Engineer: The target is a gammaproteobacterial (S)-ureidoglycine aminohydrolase cupin domain-containing protein: MSLDVTALVRFEGAATPAEHSTVAAERRVRGSGAQAVWNHYADASGQFFAGVWQGEVGAWRVHYTEHEFCHLLEGRVALHDEAGGSATFAAGDSFVIPAGFSGTWEVLEPARKLYAIFEPKAG

The starting antibody Fv is: VH: QVQLVQSGAEVKKPGASVKVSCKASGYTFTAPYVNWMRQAPGQGLEWMGWINPDSGKTTYADKFQGRVTFTLDTSISTAYMELSRLRSDDTAVYYCARRGFDELGYSFYWGQGTLVTVSS VL: DVVMTQSPLSLPVTLGQPASISCRSSQSPSKSYTSNHVHWYLQKPGQSPQLLIYLVDVRYSGVPDRFSGSGSGTDFTLKISRVEAEDVGVYYCMQVHKKRLTFGQGTKLEIK

A model of the two together, with the target as the first chain:
């Protein structure tokens, strides 16, 4: 019936394996595109995710179909829109990337962030 | 390699219109916006606006609103800028430019420029 | 539209001496992350403008470390620690706000 505290998901000390990946070459602007994700939680509907992301210096194109909350733990990053607007974030900053954003994600200094993602379903 | 090749120089009378072309080549991604700038003799750069090559959406700087039109022919990867009701102070070199896809920040790839001379 | 105001507009400098160029944006910061990231360009004689500094203080690849940028709010500065002959040209600040680009008037740097 009601979940109890054993259903809570703690990130620190979790056994979640890192998922290493490299951004596809056609999306890369600079750098190797190397990143790692610890996706600590995914809900049963496949719409909500939470975890830790880590990335190396570089830049790559992005298009968001999801809403993503970010809290930057380390490093410095920028988001660039398609018209040349930009925003920068450093350790301690929190922000949301809303669904529909297209542009470039730039890692200026090696970065780590907490994230929570909501992927809306069509229709 | 990204290249932007513009049409040749033009001489126009006041009141006429001019249409400058900008043919793009050498890139494989959905392009960033095509910007149009101009630079009058001895003057600084002036942004005229942009066109989004994917949607055709345009934005014009306030100074040119109502006199400038940007269009596309995507079948030949070409953008056009048309400026109407020309005045002598529209004499300038006109540039197309786009943000570099393979670079950081705000580097542009510039066309070679098109001199438009408006003389009475 | 945003107005970007540069100072000075003409900058004669002795070779080897420092130079400083100011840029002020008419756009009040309404959100600290987005609207007041100033970029700096150099247009050498007979050439297209080239990027020197982006995001206020990030040096573009290949740009010598004698170039530096700083600033916040509405006030921004480009500094050249020791001017060399190749630095001659017109310097522009630029800002993008609500997808619109605004250049400053330009600062013509000359060796005197």
């Amino acid at each position: 019936m009601s979940l109890d505290v054993t259903a809570l998901v703690r990130f620190e000390g979790a056994a979640t394996p890192a998922e290493h990946s490299t951004v596809a070459a056609e999306r890369r602007v600079r750098g190797s595109g190397a990143q790692a994700v610890w996706n600590h939680y995914a809900d049963a509907s496949g719409q909500f995710f939470a975890g830790v992301w880590q990335g190396e210096v570089g830049a790559w194109r992005v298009h968001y179909t999801e809403h993503e909350f970010c809290h930057l733990l380390e490093g410095r990053v920028a988001l660039h829109d398609e018209a040349g607007g930009s925003a920068t974030f450093a350790a301690g900053d929190s922000f949301v990337i809303p669904a529909g954003f297209s542009g470039t994600w730039e890692v200026l200094e090696p970065a780590r962030k907490l994230y929570a993602i909501f992927e809306p379903k069509a229709g | 390699q990204v290249q932007l090749v513009q049409s040749g120089a033009e001489v126009k009378k006041p009141g006429a219109s001019v249409k400058v072309s900008c043919k793009a080549s050498g890139y494989t991604f959905t392009a960033p916006y095509v910007n149009w700038m101009r630079q009058a003799p001895g003057q600084g750069l002036e942004w005229m606006g942009w066109i989004n090559p994917d949607s055709g959406k345009t934005t014009y700087a306030d100074k040119f609103q109502g006199r400038v039109t940007f269009t596309l022919d995507t079948s030949i990867s070409t953008a056009y800028m048309e400026l109407s009701r020309l005045r002598s102070d529209d004499t300038a070199v006109y540039y197309c430019a786009r943000r570099g896809f393979d670079e950081l920040g705000y580097s542009f790839y510039w066309g070679q420029g098109t001199l438009v001379t408006v003389s009475s | 539209d945003v107005v970007m105001t540069q100072s000075p507009l003409s900058l004669p400098v002795t070779l080897g001496q420092p130079a400083s160029i100011s840029c002020r944006s008419s756009q009040s910061p309404s959100k600290s992350y987005t609207s007041n990231h100033v970029h700096w360009y150099l247009q050498k004689p007979g050439q297209s403008p080239q990027l020197l500094i982006y995001l206020v203080d990030v040096r573009y690849s290949g740009v010598p470390d004698r170039f530096s940028g700083s600033g916040s709010g509405t006030d921004f500065t480009l500094k050249i620690s020791r001017v060399e002959a190749e630095d001659v040209g017109v310097y522009y600040c630029m800002q993008v706000h609500k997808k619109r680009l605004t250049f400053g008037q330009g600062t013509k740097l000359e060796i005197k």

Where does it sit?

Analyst: Mainly on the target's strands from Arg76 to Thr88, their connecting Glu82–Ala83 loop, and nearby Glu106. Numbering is sequential along each chain, and residues without VH or VL are the target's. Every structure and binding outcome here is computed, not measured.

Engineer: What does VL His37Pro do?

Analyst: It is predicted to be neutral. Proline gives up hydrogen bonds to Thr88 and the Ser86 backbone but rests against Ser86, so those bonds seem dispensable. The starting design remains the running best.

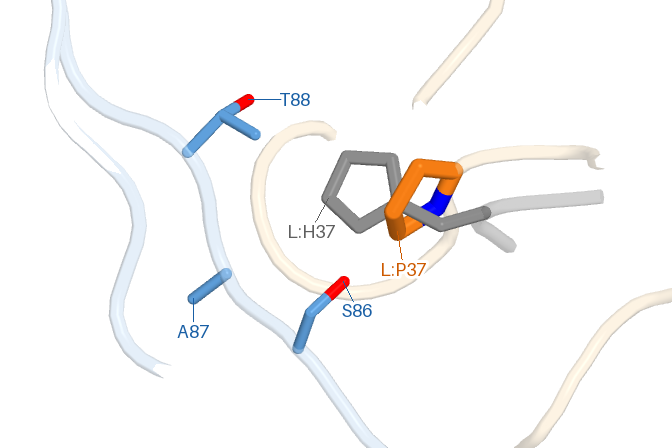
VL His37Pro beside Ser86, Ala87 and Thr88, with the old side chain gray, the new one orange and target residues blue. Dashes in these pictures mark polar contacts in a single prediction; the description keeps to bonds found in a majority of the models.

Engineer: And VH Ala31Gly, VH Tyr106Pro and VL Thr34Ile together?

Analyst: Computed binding goes up, making this the running best. The tyrosine's hydrogen bonds to His80 and Ser86 disappear, and all three new residues only graze the target. However, Glu82 gains contact with VH Pro32, a backbone hydrogen bond with VH Tyr33 and a salt bridge with VH Arg99. The benefit may be indirect, and no single mutation can claim it.

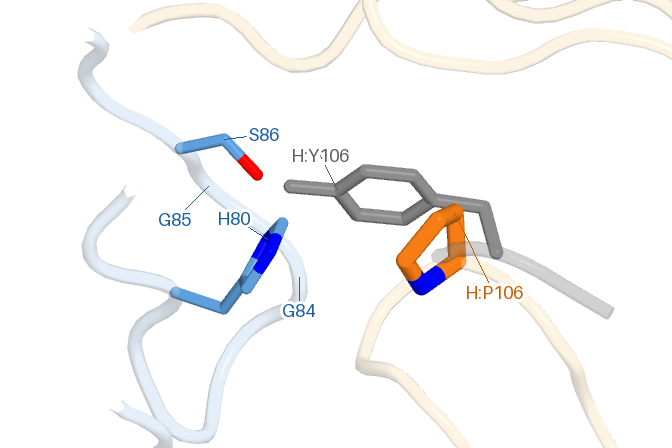
VH Tyr106Pro with target His80, Gly84, Gly85 and Ser86.

Engineer: What about adding VH Pro53Thr, VH Leu104Arg and VL His37Pro?

Analyst: The set is predicted to be beneficial and is carried forward. VH residue 53 makes no steady contact either way, VL residue 37 shifts from Thr88 to Ser86, and the arginine largely abandons leucine's contacts with Val29, Arg30 and Glu106. Meanwhile, VH Phe101 gains Val29, Ala59 and His80, and better burial of its ring may outweigh the losses.

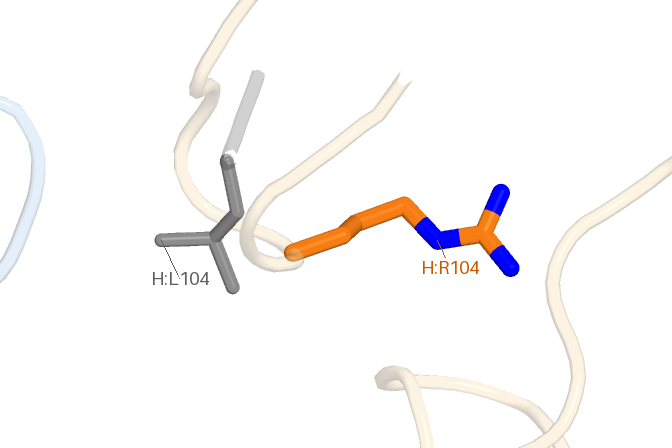
VH Leu104Arg, with the old binder laid onto the new pose and no target residue close enough to draw.

Engineer: How do VH Arg99Asn, VH Phe101His and VL Pro37Asn fare?

Analyst: Computed binding goes down sharply. Both asparagines hydrogen-bond to target backbone, but the smaller, more polar histidine loses Ala59 and Glu106, while VL Leu55 lets go of Arg76 and His80. Poorer packing is a plausible cause, though the three effects cannot be separated.

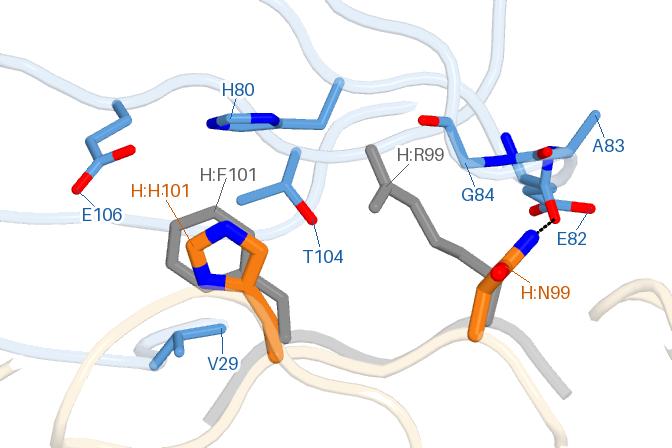
VH Phe101His and VH Arg99Asn amid target Val29, His80, Glu82, Ala83 and Thr104.

Engineer: What of VH Tyr33Ala with VL Asn36Thr?

Analyst: Computed binding holds about level, so the running best stands. Alanine loses the tyrosine's contacts with Glu82 and Ala83, and threonine loses a faint touch on Ser86. These contacts apparently contribute little.

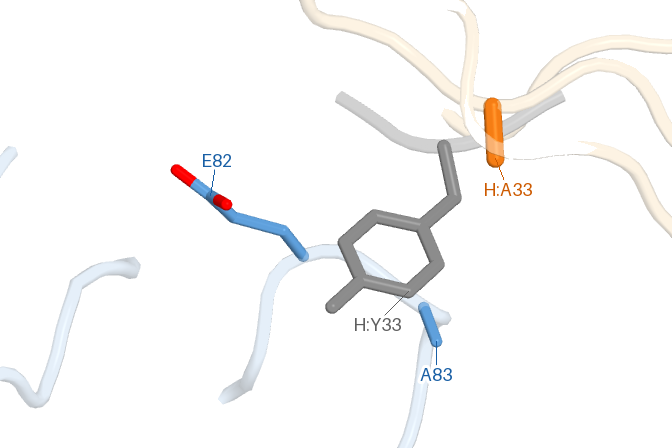
VH Tyr33Ala beside target Glu82 and Ala83.

Engineer: And VH Val34Thr, VH Phe101His and VL Pro37His?

Analyst: This variant is predicted to be deleterious. VH residue 34 stays off the target, and VL residue 37 swaps Ser86 for Thr88. VH His101 hydrogen-bonds to Arg61 but keeps only Val29 from phenylalanine's patch, suggesting that a polar bond poorly replaces broad packing here.

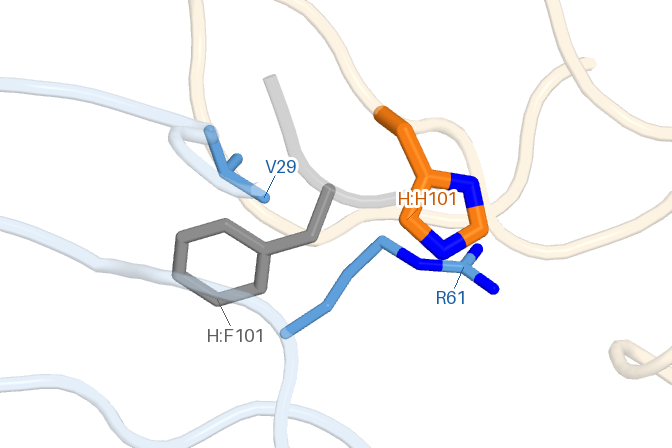
VH Phe101His with target Val29 and Arg61, the old binder laid onto the new pose.

Engineer: What happens with VH Glu103Trp, VL Leu55Gln and VL Lys99Trp?

Analyst: Computed binding goes down steeply. The original residues meet the Arg30 backbone, the Arg76–His80–Thr88 surface and Ala83, respectively. The variant cannot be placed reliably on the target, so its contacts offer no explanation.

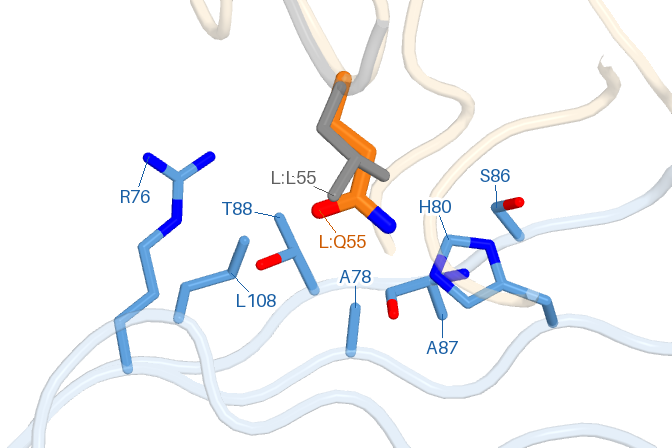
VL Leu55Gln laid onto the earlier design's pose, near target Arg76, His80 and Thr88.

Engineer: How about VH Tyr33Trp, VH Glu103Leu and VL Ile34Asn?

Analyst: Together they are predicted to be deleterious. Tryptophan keeps Ala83 but loses Glu82, leucine drops the backbone hydrogen bond to Arg30, and VL residue 34 remains marginal. Since the VH Tyr33Ala variant tolerates losing Glu82, that loss alone is an unlikely explanation.

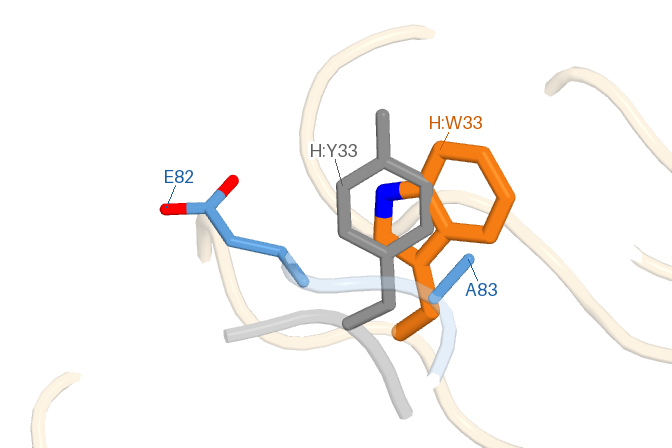
VH Tyr33Trp next to target Glu82 and Ala83.

Engineer: And VH Pro106Arg, VH Phe108Ala and VL Ser35Tyr?

Analyst: Computed binding goes down by a wide margin. In the running best, the proline lies against His80, while the other two skim Gly84, Ser86 and Ala87. Larger side chains might crowd the strand, but without a dependable pose that is speculation.

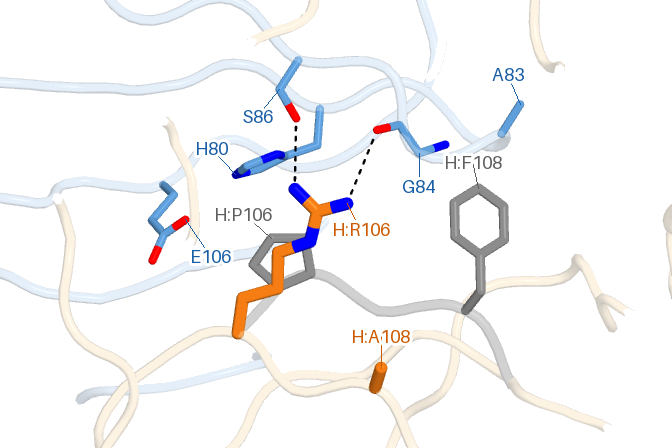
VH Pro106Arg and VH Phe108Ala around target His80, Gly84 and Ser86.

Engineer: What does VH Arg99Asn do alongside VL Ser35Asp?

Analyst: The pair is predicted to be beneficial and joins the running best. Arginine's hydrogen bonds to Gly85 and Ser86 give way to asparagine's with the backbone of Glu82 and Ala83, and a short amide may fit that turn well. The aspartate only brushes Ser86, but could still contribute.

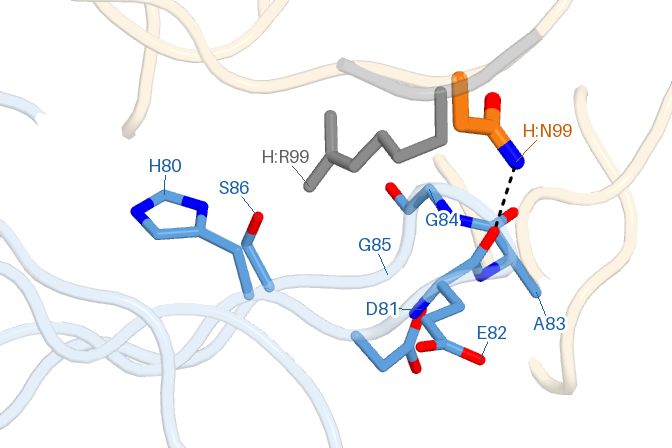
VH Arg99Asn along target His80 through Ser86.

Engineer: What about VL Asp57Gln with VL Val58Tyr?

Analyst: Computed binding goes down. Uncharged glutamine loses the salt bridge to Arg76, and VL Leu55 loses its backbone hydrogen bond there too. Tyrosine keeps Leu108, touches Arg76 and bonds to Glu109, apparently without compensating.

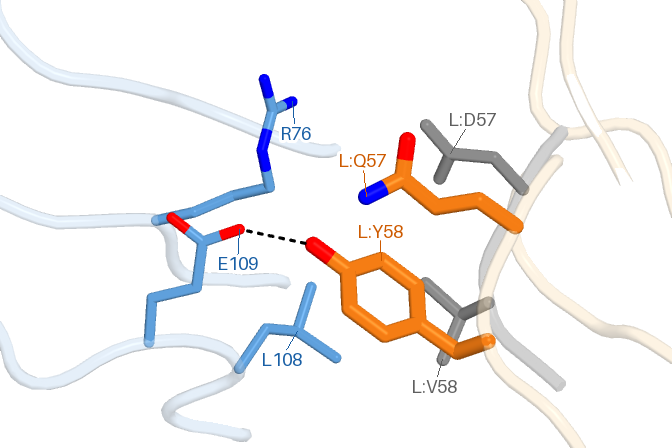
VL Val58Tyr and VL Asp57Gln with target Arg76, Leu108 and Glu109.

Engineer: And VH Asn99Arg, VH Phe101Leu and VL Pro37Asn?

Analyst: The combination is predicted to be deleterious. Arginine moves the backbone bonds to Gly84 and Gly85, and asparagine adds one to Ser86. Leucine hardly reaches Val29 and Thr104, hinting that this patch needs a flat ring as well as hydrophobicity.

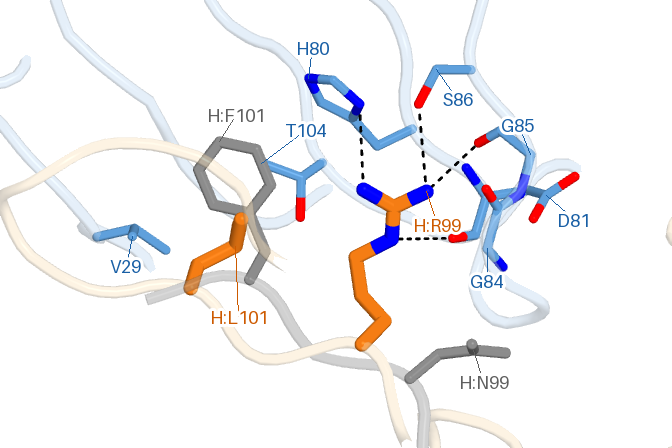
VH Asn99Arg and VH Phe101Leu near target Val29, His80, Gly84, Gly85 and Thr104.

Engineer: What does VH Gly100Val do alone?

Analyst: Computed binding goes up, and the mutation is kept. Neither residue steadily contacts the target, but VH Pro32 now meets Glu82 and VH Phe108 meets Gly84, while contacts with Ala83 and Arg30 are lost. Valine restricts the backbone more than glycine and may steady CDR-H3.

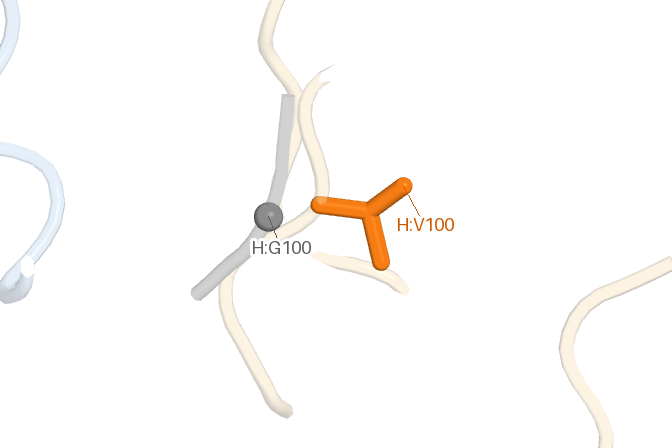
VH Gly100Val, with no target residue near enough to draw.

Engineer: And VL Leu55Gln alone?

Analyst: It is predicted to be strongly deleterious. Glutamine still touches His80 and adds hydrogen bonds to Ser86 and Thr88, but loses leucine's packing against Thr88 and backbone bond to Arg76. The new bonds probably fail to repay the cost of burying a polar amide.

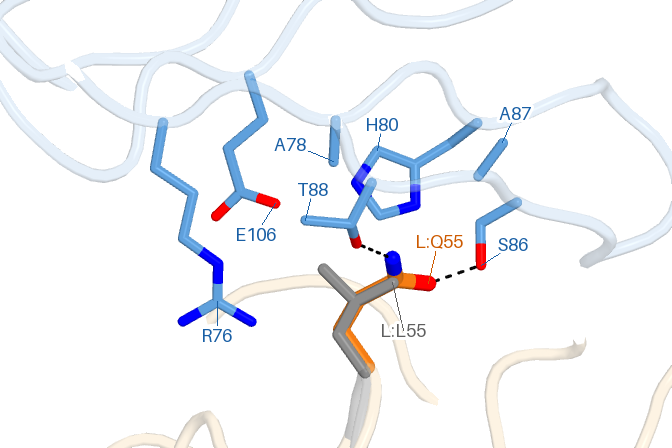
VL Leu55Gln among target Arg76, His80, Ser86 and Thr88.

Engineer: How do VH Gly31Tyr, VH Phe101Asn and VL Val96His fare?

Analyst: Computed binding goes down. Tyrosine adds a hydrogen bond to Thr104, histidine to the Gly84 backbone and asparagine to Arg30. Yet asparagine retains only Thr104 from phenylalanine's patch, which again points to lost packing.

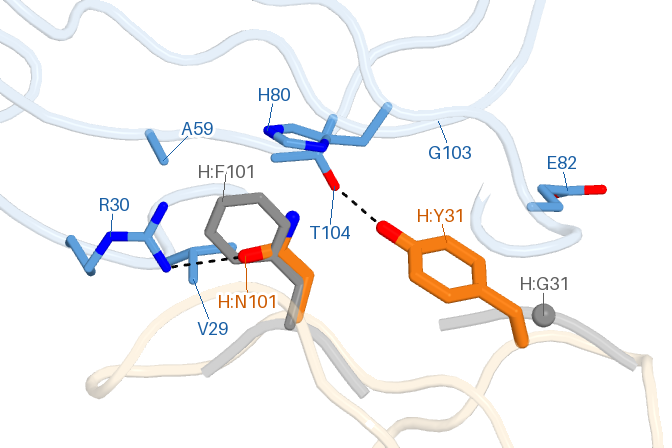
VH Phe101Asn and VH Gly31Tyr with target Val29, Arg30, Glu82 and Thor104.

Engineer: Which design is best overall?

Analyst: The one completed by VH Gly100Val, with predicted binding far above the start. It also carries Ala31Gly, Pro53Thr, Arg99Asn, Leu104Arg and Tyr106Pro in VH, and Thr34Ile, Ser35Asp and His37Pro in VL. Its interface is modelled with confidence, and its sequence is: VH: QVQLVQSGAEVKKPGASVKVSCKASGYTFTGPYVNWMRQAPGQGLEWMGWINTDSGKTTYADKFQGRVTFTLDTSISTAYMELSRLRSDDTAVYYCARNVFDERGPSFYWGQGTLVTVSS VL: DVVMTQSPLSLPVTLGQPASISCRSSQSPSKSYIDNPVHWYLQKPGQSPQLLIYLVDVRYSGVPDRFSGSGSGTDFTLKISRVEAEDVGVYYCMQVHKKRLTFGQGTKLEIK

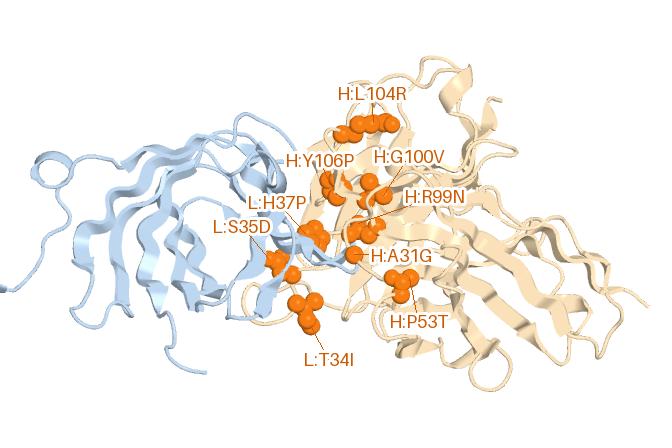
The final complex, with the target pale blue, the binder pale orange and side chains that differ from the start as orange spheres.

Engineer: So what does this target want from a binder?

Analyst: The predictions favor nonpolar packing around His80, from VL Leu55, VH Pro106 and VH Phe101, whose ring also covers Val29, Ala59, Thr104 and Glu106. Every variant replacing that ring fares worse, though none changes it alone. Around this core, they favor acidic VL Asp57 facing Arg76, valine at VH 100 and, in combination with VL Asp35, a short amide at VH 99. VL Tyr54 hydrogen-bonds to Glu106 but is never varied, while the VH Tyr33 side chain appears expendable. Avoid removing the charge opposite Arg76, and above all avoid trading the core's hydrophobic side chains for polar ones, even when they add hydrogen bonds.